# Reading an antibody interface with molybdopterin synthase sulfur carrier subunit

The target was the molybdopterin synthase sulfur carrier subunit from Oomycota: MKIKVLYFASAREEIGLREEKLELPETDDKGVITLASLRRLLMDKYPQATATIESITLARNLEYSEDDVALQDGDEVALIPPISGG

The starting antibody Fv, with its heavy chain (HC) and light chain (LC) each numbered sequentially, was: VH: QVQLVQSGAEVKKPGASVKVSCKGSGYTFTKYYMHWVRQAPGQRLEWIGEIDPENGETKYNQKFKGRVTLTVDISASTAYMELSSLRSEDTAVYYCARGDVQLDNAFDIWGQGTLVTVSS VL: DVVMTQSPLSLPVTPGEPASISCRSSQSDPILQALSILNWYLQKPGQSPQLLIYGASNRFSGVPDRFSGSGSGTDFTLKISRVEAEDVGVYYCMQELYGLYTFGQGTKVEIK

Folding the sequences together gives this model.
Amino acid sequence: MKIKVLYFASAREEIGLREEKLELPETDDKGVITLASLRRLLMDKYPQATATIESITLARNLEYSEDDVALQDGDEVALIPPISGG
Amino acid sequence: QVQLVQSGAEVKKPGASVKVSCKGSGYTFTKYYMHWVRQAPGQRLEWIGEIDPENGETKYNQKFKGRVTLTVDISASTAYMELSSLRSEDTAVYYCARGDVQLDNAFDIWGQGTLVTVSS
Amino acid sequence: DVVMTQSPLSLPVTPGEPASISCRSSQSDPILQALSILNWYLQKPGQSPQLLIYGASNRFSGVPDRFSGSGSGTDFTLKISRVEAEDVGVYYCMQELYGLYTFGQGTKVEIK
Repeated sequence: MKIKVLYFASAREEIGLREEKLELPETDDKGVITLASLRRLLMDKYPQATATIESITLARNLEYSEDDVALQDGDEVALIPPISGG
Repeated sequence: QVQLVQSGAEVKKPGASVKVSCKGSGYTFTKYYMHWVRQAPGQRLEWIGEIDPENGETKYNQKFKGRVTLTVDISASTAYMELSSLRSEDTAVYYCARGDVQLDNAFDIWGQGTLVTVSS
Repeated sequence: DVVMTQSPLSLPVTPGEPASISCRSSQSDPILQALSILNWYLQKPGQSPQLLIYGASNRFSGVPDRFSGSGSGTDFTLKISRVEAEDVGVYYCMQELYGLYTFGQGTKVEIK
């Protein structure tokens, strides 16, 4: 599957990219590829940003999403800060 | 040396179409978005759309959707913008520009511009 | 539709003096503001635009350090600490929001 990842705030600064295209299998040895799988993959790819990636909010297709949500071909996933009041 | 070189000036009548080319050199063509921007005489810059040369995916400014088509020829490292149903208001300089994800999708390299004149 | 508003639209300056250009986004949604990126361009007379500042505050390679960008949310500023003759032209801000790009009206900087 092909997905797009968007980087914001400290994730953008630490990773050095605004966005990145990733090609992922539809499944792995642990079953379907989820947001948790993506988070782990990005932490491995960007060890300089591990703490930020581990804790940052993920939004799938502009919707905040839990880590157990499955990824689908064409998904856009943003690493964004949570909304503050204002 | 990284360059974007555009096709020459065009004169068109209302209702015609124009196709402007933009050849990239000195870099890996498929690793950067290609954008098109126009500037009518005395007016601001206006974004037309983008194309991802790797897969041909496009995004368009709503103002131009239905009249503009962006394409690429990867083997020639060339992007194309076709604008149809031309009006006198489409008289402008048309630029191609490369978008760089390492620069927050900023347009770091621009073509020289192509003047398209639409007159009756 | 996002509107980017620059102020002033015309900025006559004396060489050696500072200049300041404001850019404001009409986007009021806090999530969409957080997803936006601002870049600055200069178009010198008779030339194609050139990148000055990306990501609101980062100078592009080769841009003199007299240029600085700042701001967040809806309000952004480009400053030139000491204007030089080669700095004349039209300055544009550009917002990127979720793959859509919007330029401001431009600010014409000229020597008075």

Every structure and binding outcome described here came from computational prediction, and none was measured.

## CDR-H3 and the light-chain loops

The first trial made HC V101F in CDR-H3, and it came out behind the starting design in the prediction. Neither version could be placed reliably on the target, so contacts could not explain why the aromatic ring fared worse. The start remained the working design.

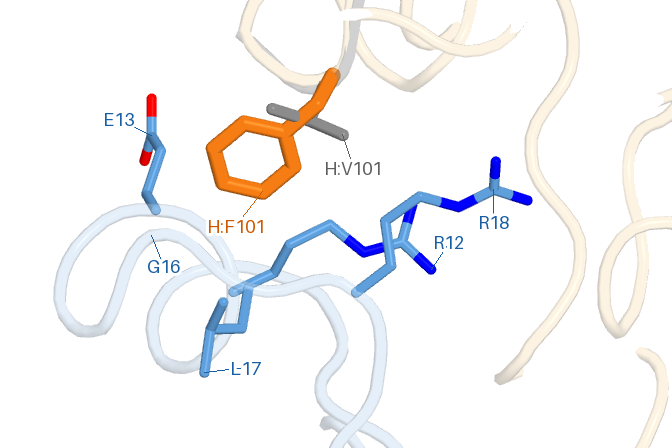
HC V101F is shown near target R12, E13, G16, L17 and R18, with the old side chain gray, the new one orange and target residues blue. Dashes in these pictures mark polar contacts in a single prediction; a bond that most other predictions lack is treated as absent in the text.

LC E96D, in CDR-L3, was predicted to be damaging. Aspartate kept the negative charge on a shorter side chain, but with both poses uncertain, no lost partner could be identified. Glutamate stayed.

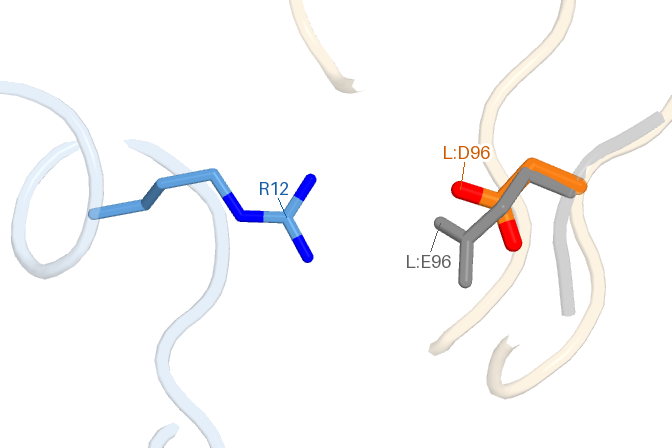
LC E96D is shown with target R12.

With LC L35M in CDR-L1, the modelled interface improved. The antibody now had a credible pose, with methionine lying against target F8, L62, A78 and I80. Its flexible, unbranched side chain may have fitted this hydrophobic patch more easily than leucine did. The edit entered the working design.

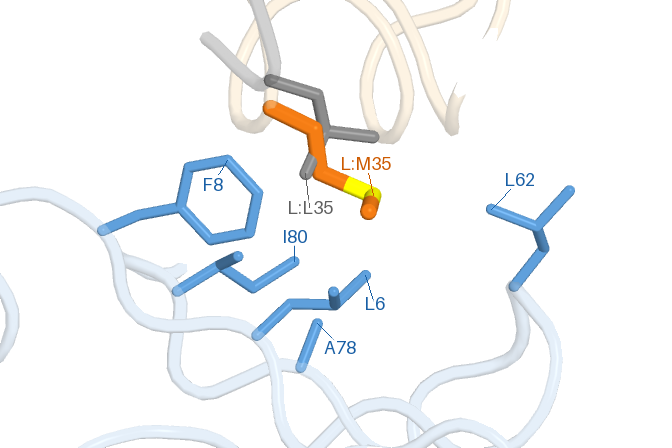
LC L35M is shown among target L6, F8, L62, A78 and I80.

The next trial paired HC Y33N/N105L, in CDR-H1 and CDR-H3, and was predicted to be tolerated, with little net change. HC position 33 lost its hydrogen bonds to target K4 and E19, while leucine at HC 105 still touched target R18 but could not hydrogen-bond to E19. New packing of LC A34 against target I80 and LC I37 against target R12 may have compensated. Neither edit was kept.

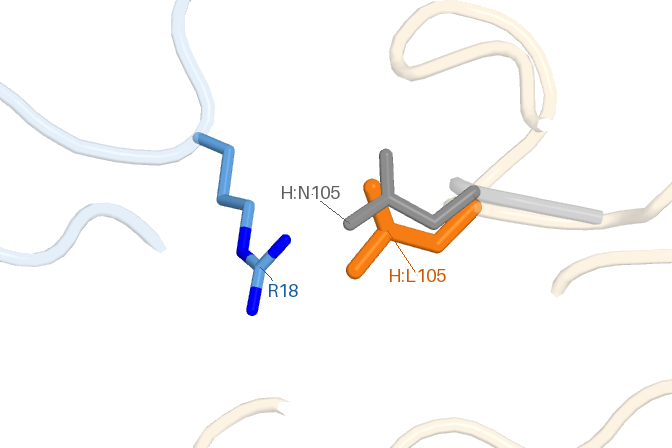
HC N105L is shown beside target R18.

LC I37T, in CDR-L1, made predicted binding stronger. Isoleucine had rested against target R18, whereas the smaller threonine only grazed target R12. The antibody shifted: HC V101 met target G16 and L17, and HC Q102 hydrogen-bonded to the backbone of target E13, although LC Y98 eased away from target L6. The benefit probably came from this repositioning more than from threonine's own contact. The edit was carried forward.

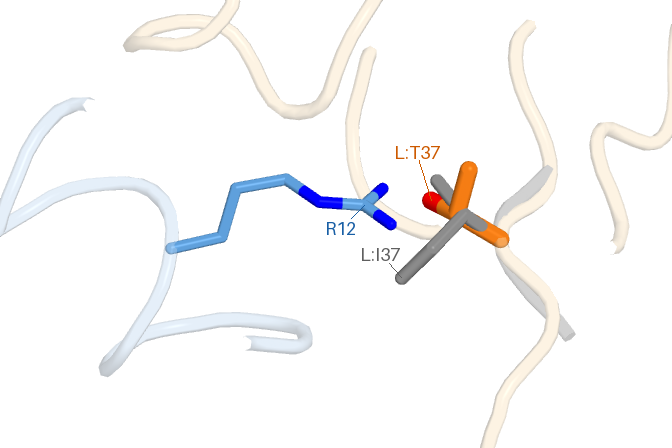
LC I37T is shown with target R12.

## Around target R18 and L62

LC Y98R, in CDR-L3, came out about level in the prediction. Tyrosine had brushed target L6, L62 and E76; arginine brushed only L62, and LC A34 gained packing against target I80. Exchanging one marginal contact for another apparently mattered little, and the working design kept tyrosine.

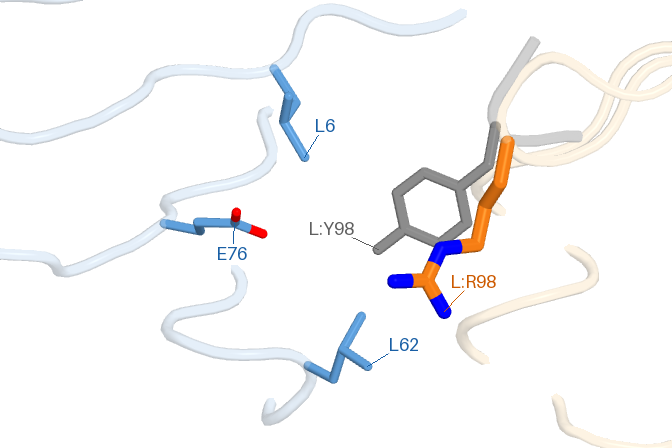
LC Y98R is shown near target L6, L62 and E76.

HC Y33K was predicted to be severely damaging. The tyrosine had lain against target R18, and with lysine there was no longer a dependable pose. An aromatic ring can stack with arginine, whereas lysine brings a like charge, so repulsion was a plausible cause. The edit was dropped.

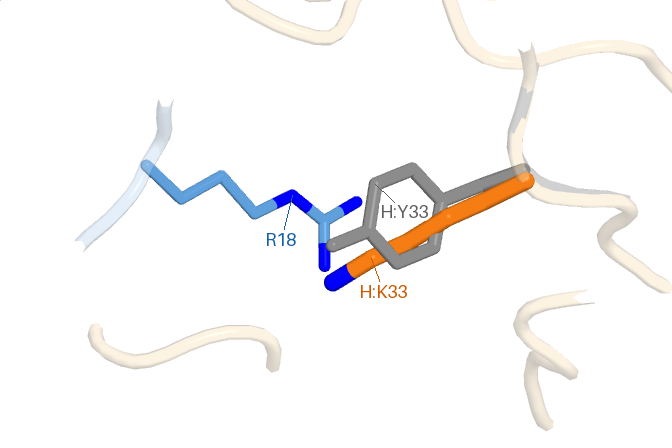
HC Y33K is shown beside target R18.

The CDR-H3 pair HC V101R/D104H gave weaker predicted binding. Valine had nestled among target R12, G16, L17 and R18, but arginine only skimmed R12 and G16. Histidine touched target A9 in place of aspartate's salt bridge to target R12, and HC Q102 and N105 both lost hydrogen bonds. Removing an acid from beside target E13 evidently did not offset these losses. Neither edit could be blamed individually, and both were discarded.

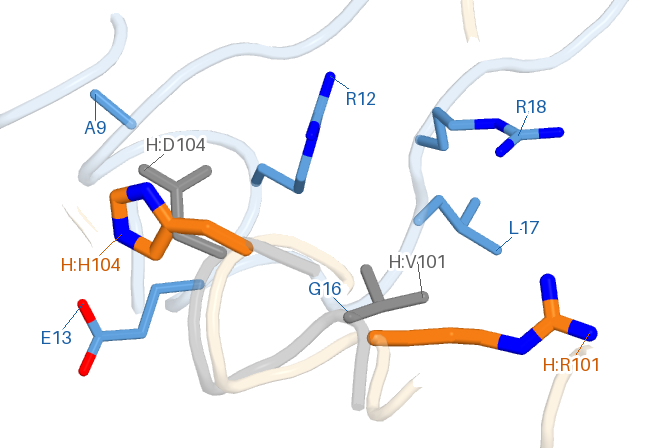
HC V101R/D104H is shown with target A9, R12, E13, G16, L17 and R18.

LC Y98S came out behind in the prediction. Serine made no lasting contact where tyrosine had lightly touched target L6, L62 and E76, though LC M35 gained packing against target A78. Since arginine had been tolerated here, reach seemed to matter more than aromatic character. Tyrosine stayed.

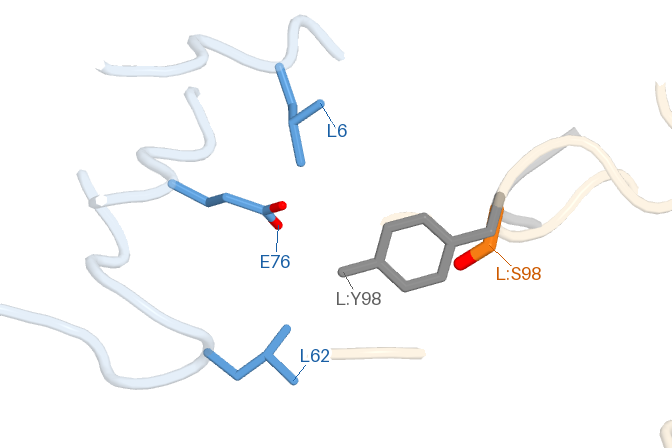
LC Y98S is shown near target L6, L62 and E76.

After LC A34M in CDR-L1, the modelled interface deteriorated. Alanine had just reached target Y64, I80 and I83. Methionine packed against I80, and LC L32 and Y98 also gained packing, but HC N105 lost its hydrogen bond to target R18. The extra bulk may have bought hydrophobic contact at the expense of polar geometry elsewhere, and the edit was not kept.

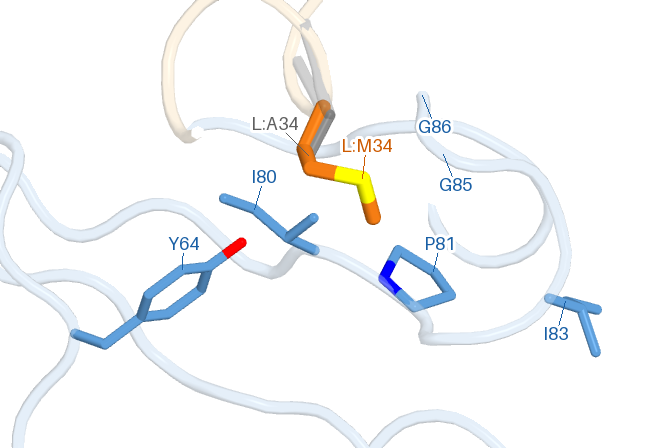
LC A34M is shown near target Y64, I80, P81 and I83.

LC I31L/E96Q made predicted binding much weaker. LC I31, in CDR-L1, had packed against target L62, E63 and Y64, and LC E96 had formed a salt bridge with target R12. The variant could not be placed with confidence. Altered branching, the lost charge or both could have been responsible, and the working design stood.

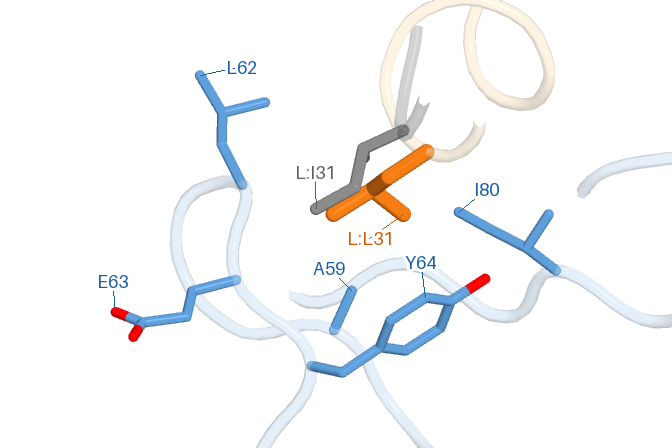
LC I31L is shown with target A59, L62, E63, Y64 and I80.

HC N105R/LC L32I fell far behind in the prediction. HC N105 had sat against target R12 and R18 and hydrogen-bonded to the latter, while LC L32 in CDR-L1 had only grazed target L62. No reliable pose remained. Putting an arginine beside two others probably caused repulsion, although the LC edit could also have contributed. Both were set aside.

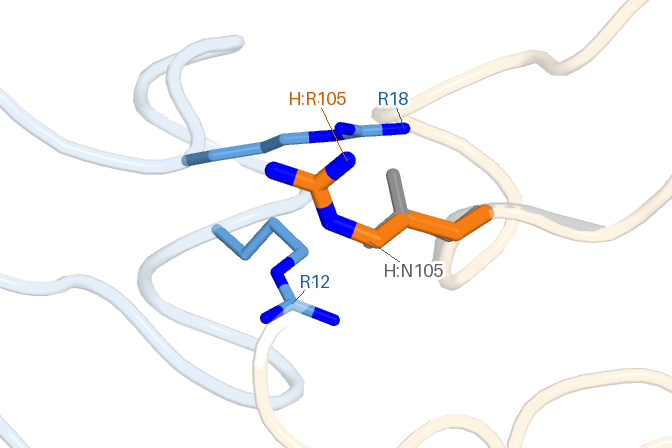
HC N105R is shown with target R12 and R18.

## CDR-H2, CDR-L3 and the target's strands

With HC N55D/LC Y98R, the modelled interface improved greatly. HC N55, in CDR-H2, had lacked a steady partner, but aspartate formed salt bridges with target K2 and K21. LC R98 packed against target L62 and paired with target E76, both of which tyrosine had only brushed. As the antibody shifted, HC D52 also reached target K21, and HC Y33 left target R18 to pack against and hydrogen-bond with E19. The move cost the salt bridge from HC E50 to target R18 and the packing of HC V101 against target R12.

LC Y98R alone had been neutral in the same working design, so HC N55D was needed for this gain. Aspartate may have drawn the antibody into a position where the arginine became useful, but it was never tried alone. Both edits were carried forward.

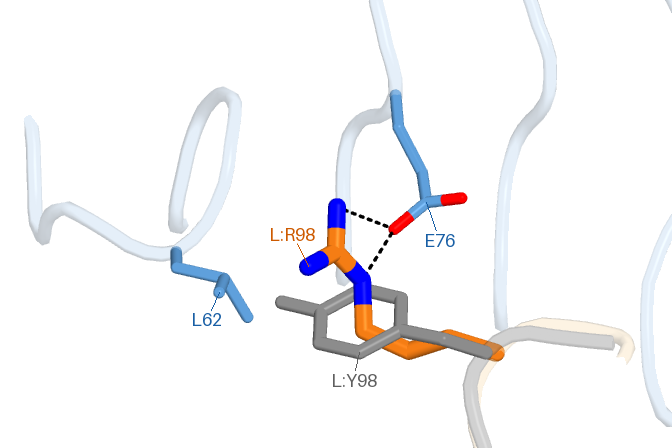
LC Y98R is shown beside target L62 and E76.

## Around target R12, R18 and E19

HC D104Y was predicted to be highly damaging. Aspartate had formed a salt bridge with target R12 and packed against R18. Tyrosine instead touched target A9 and E13 and hydrogen-bonded to the backbone of S10. The pose changed, returning HC Y33 and E50 to target R18 and breaking the links from HC Y33 to target E19 and HC D52 to target K21. HC K59 also came close to the like charge of target R18. The acid seemed to help anchor the pose, and it stayed.

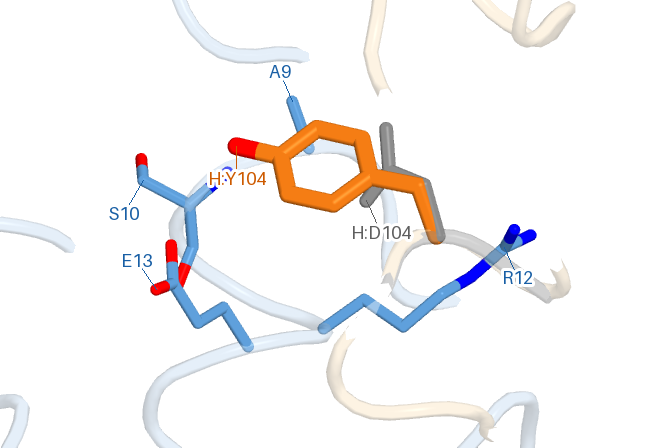
HC D104Y is shown with target A9, S10, R12 and E13.

LC S36A, in CDR-L1, came out far behind in the prediction. Serine had made only glancing contact with target R18, and alanine had no steady partner. Again HC Y33 and E50 moved to target R18, while HC Y33 lost target E19 and HC D52 lost target K21. Serine's direct contact did not explain so large an effect; its hydroxyl may have helped shape the loop. Serine was retained.

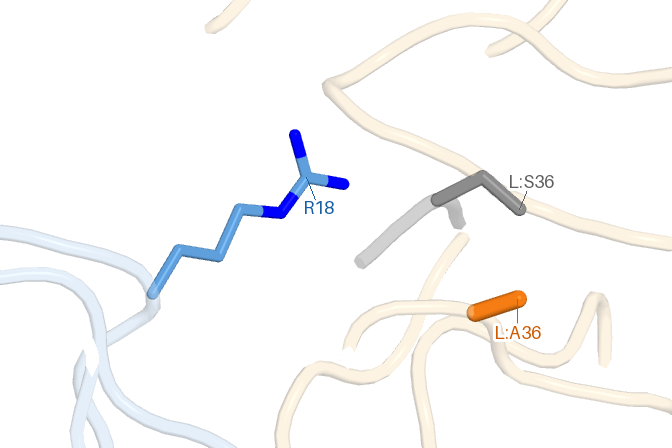
LC S36A is shown near target R18.

LC E96D, now made in the current working design, left predicted binding far weaker. Glutamate had held target R18 through a salt bridge and a backbone hydrogen bond, despite the nearby negative charge of target E19. Aspartate paired with target R12 instead, and the antibody shifted with the same losses at HC Y33 and D52. Charge alone seemed insufficient without glutamate's reach, and the edit was dropped.

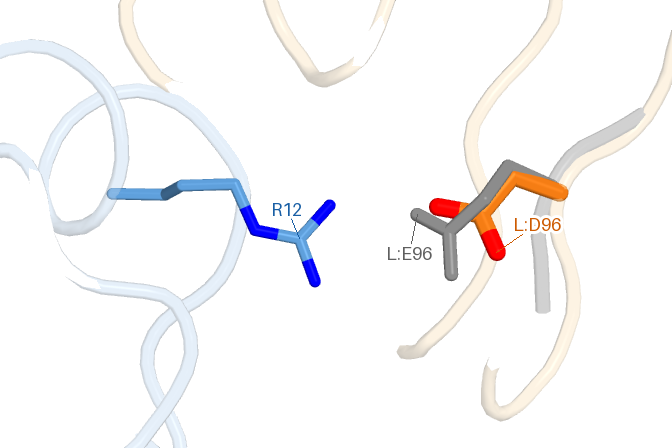
LC E96D is shown beside target R12.

With HC N105D, the modelled interface deteriorated sharply. Asparagine had packed against target R18 and hydrogen-bonded to target E19. Aspartate gained salt bridges to target R12 and R18, yet the pose shifted, and HC Y33 and D52 again lost their partners. An amide can donate a hydrogen bond to glutamate whereas a carboxylate repels it, which may have outweighed the new ion pairs. Asparagine stayed.

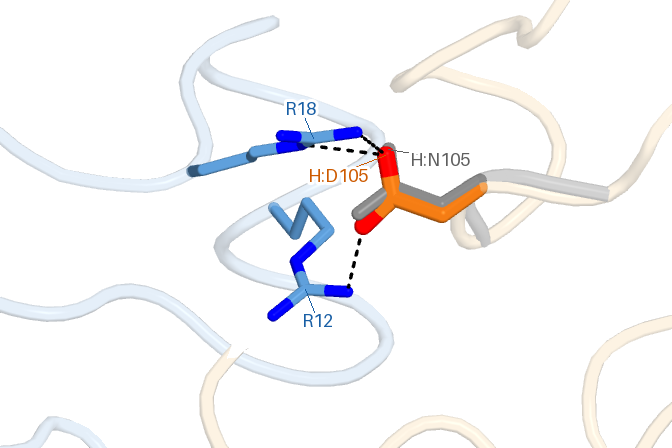
HC N105D is shown with target R12 and R18.

## The interface as a whole

The best design carried HC N55D and LC L35M/I37T/Y98R, and it came out far ahead of the start in the prediction, with a confidently modelled interface: VH: QVQLVQSGAEVKKPGASVKVSCKGSGYTFTKYYMHWVRQAPGQRLEWIGEIDPEDGETKYNQKFKGRVTLTVDISASTAYMELSSLRSEDTAVYYCARGDVQLDNAFDIWGQGTLVTVSS VL: DVVMTQSPLSLPVTPGEPASISCRSSQSDPILQAMSTLNWYLQKPGQSPQLLIYGASNRFSGVPDRFSGSGSGTDFTLKISRVEAEDVGVYYCMQELRGLYTFGQGTKVEIK

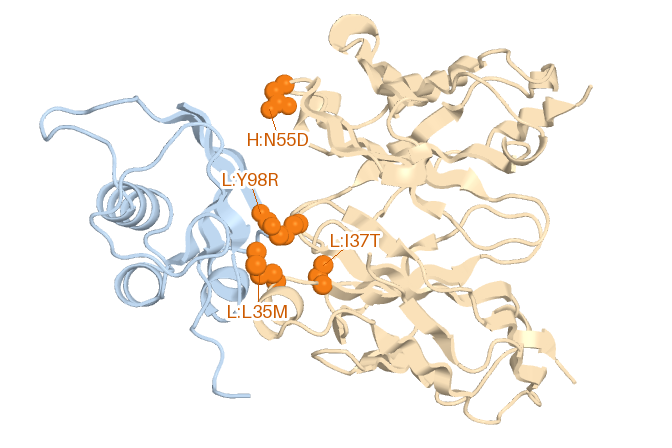
The whole final complex is shown with the target pale blue, the antibody pale orange and the side chains that differ from the start as orange spheres.

The predictions favored a binder that matched the target's charges on both sides of the interface. The CDR-H2 acids HC D52, D55 and E57 gathered around target K21, with D55 also reaching target K2, while the long, basic LC R98 met target E76. Target R12 was best served by an acid at HC 104, and target R18 by the full length of glutamate at LC 96. Target E19 suited the neutral hydrogen-bond donors HC Y33 and N105.

For packing, the predictions favored flexible methionine at LC 35 against target F8 and L62, surrounded by the compact LC A34, S36 and T37, along with valine at HC 101. They argued against extra bulk at LC 34 or HC 101, shorter side chains at LC 96 or 98, loss of the LC S36 hydroxyl, positive charge at HC 33, and an acid, or probably a base, at HC 105. Even new salt bridges were a poor trade in the models when the antibody gave up contacts with target E19 and K21.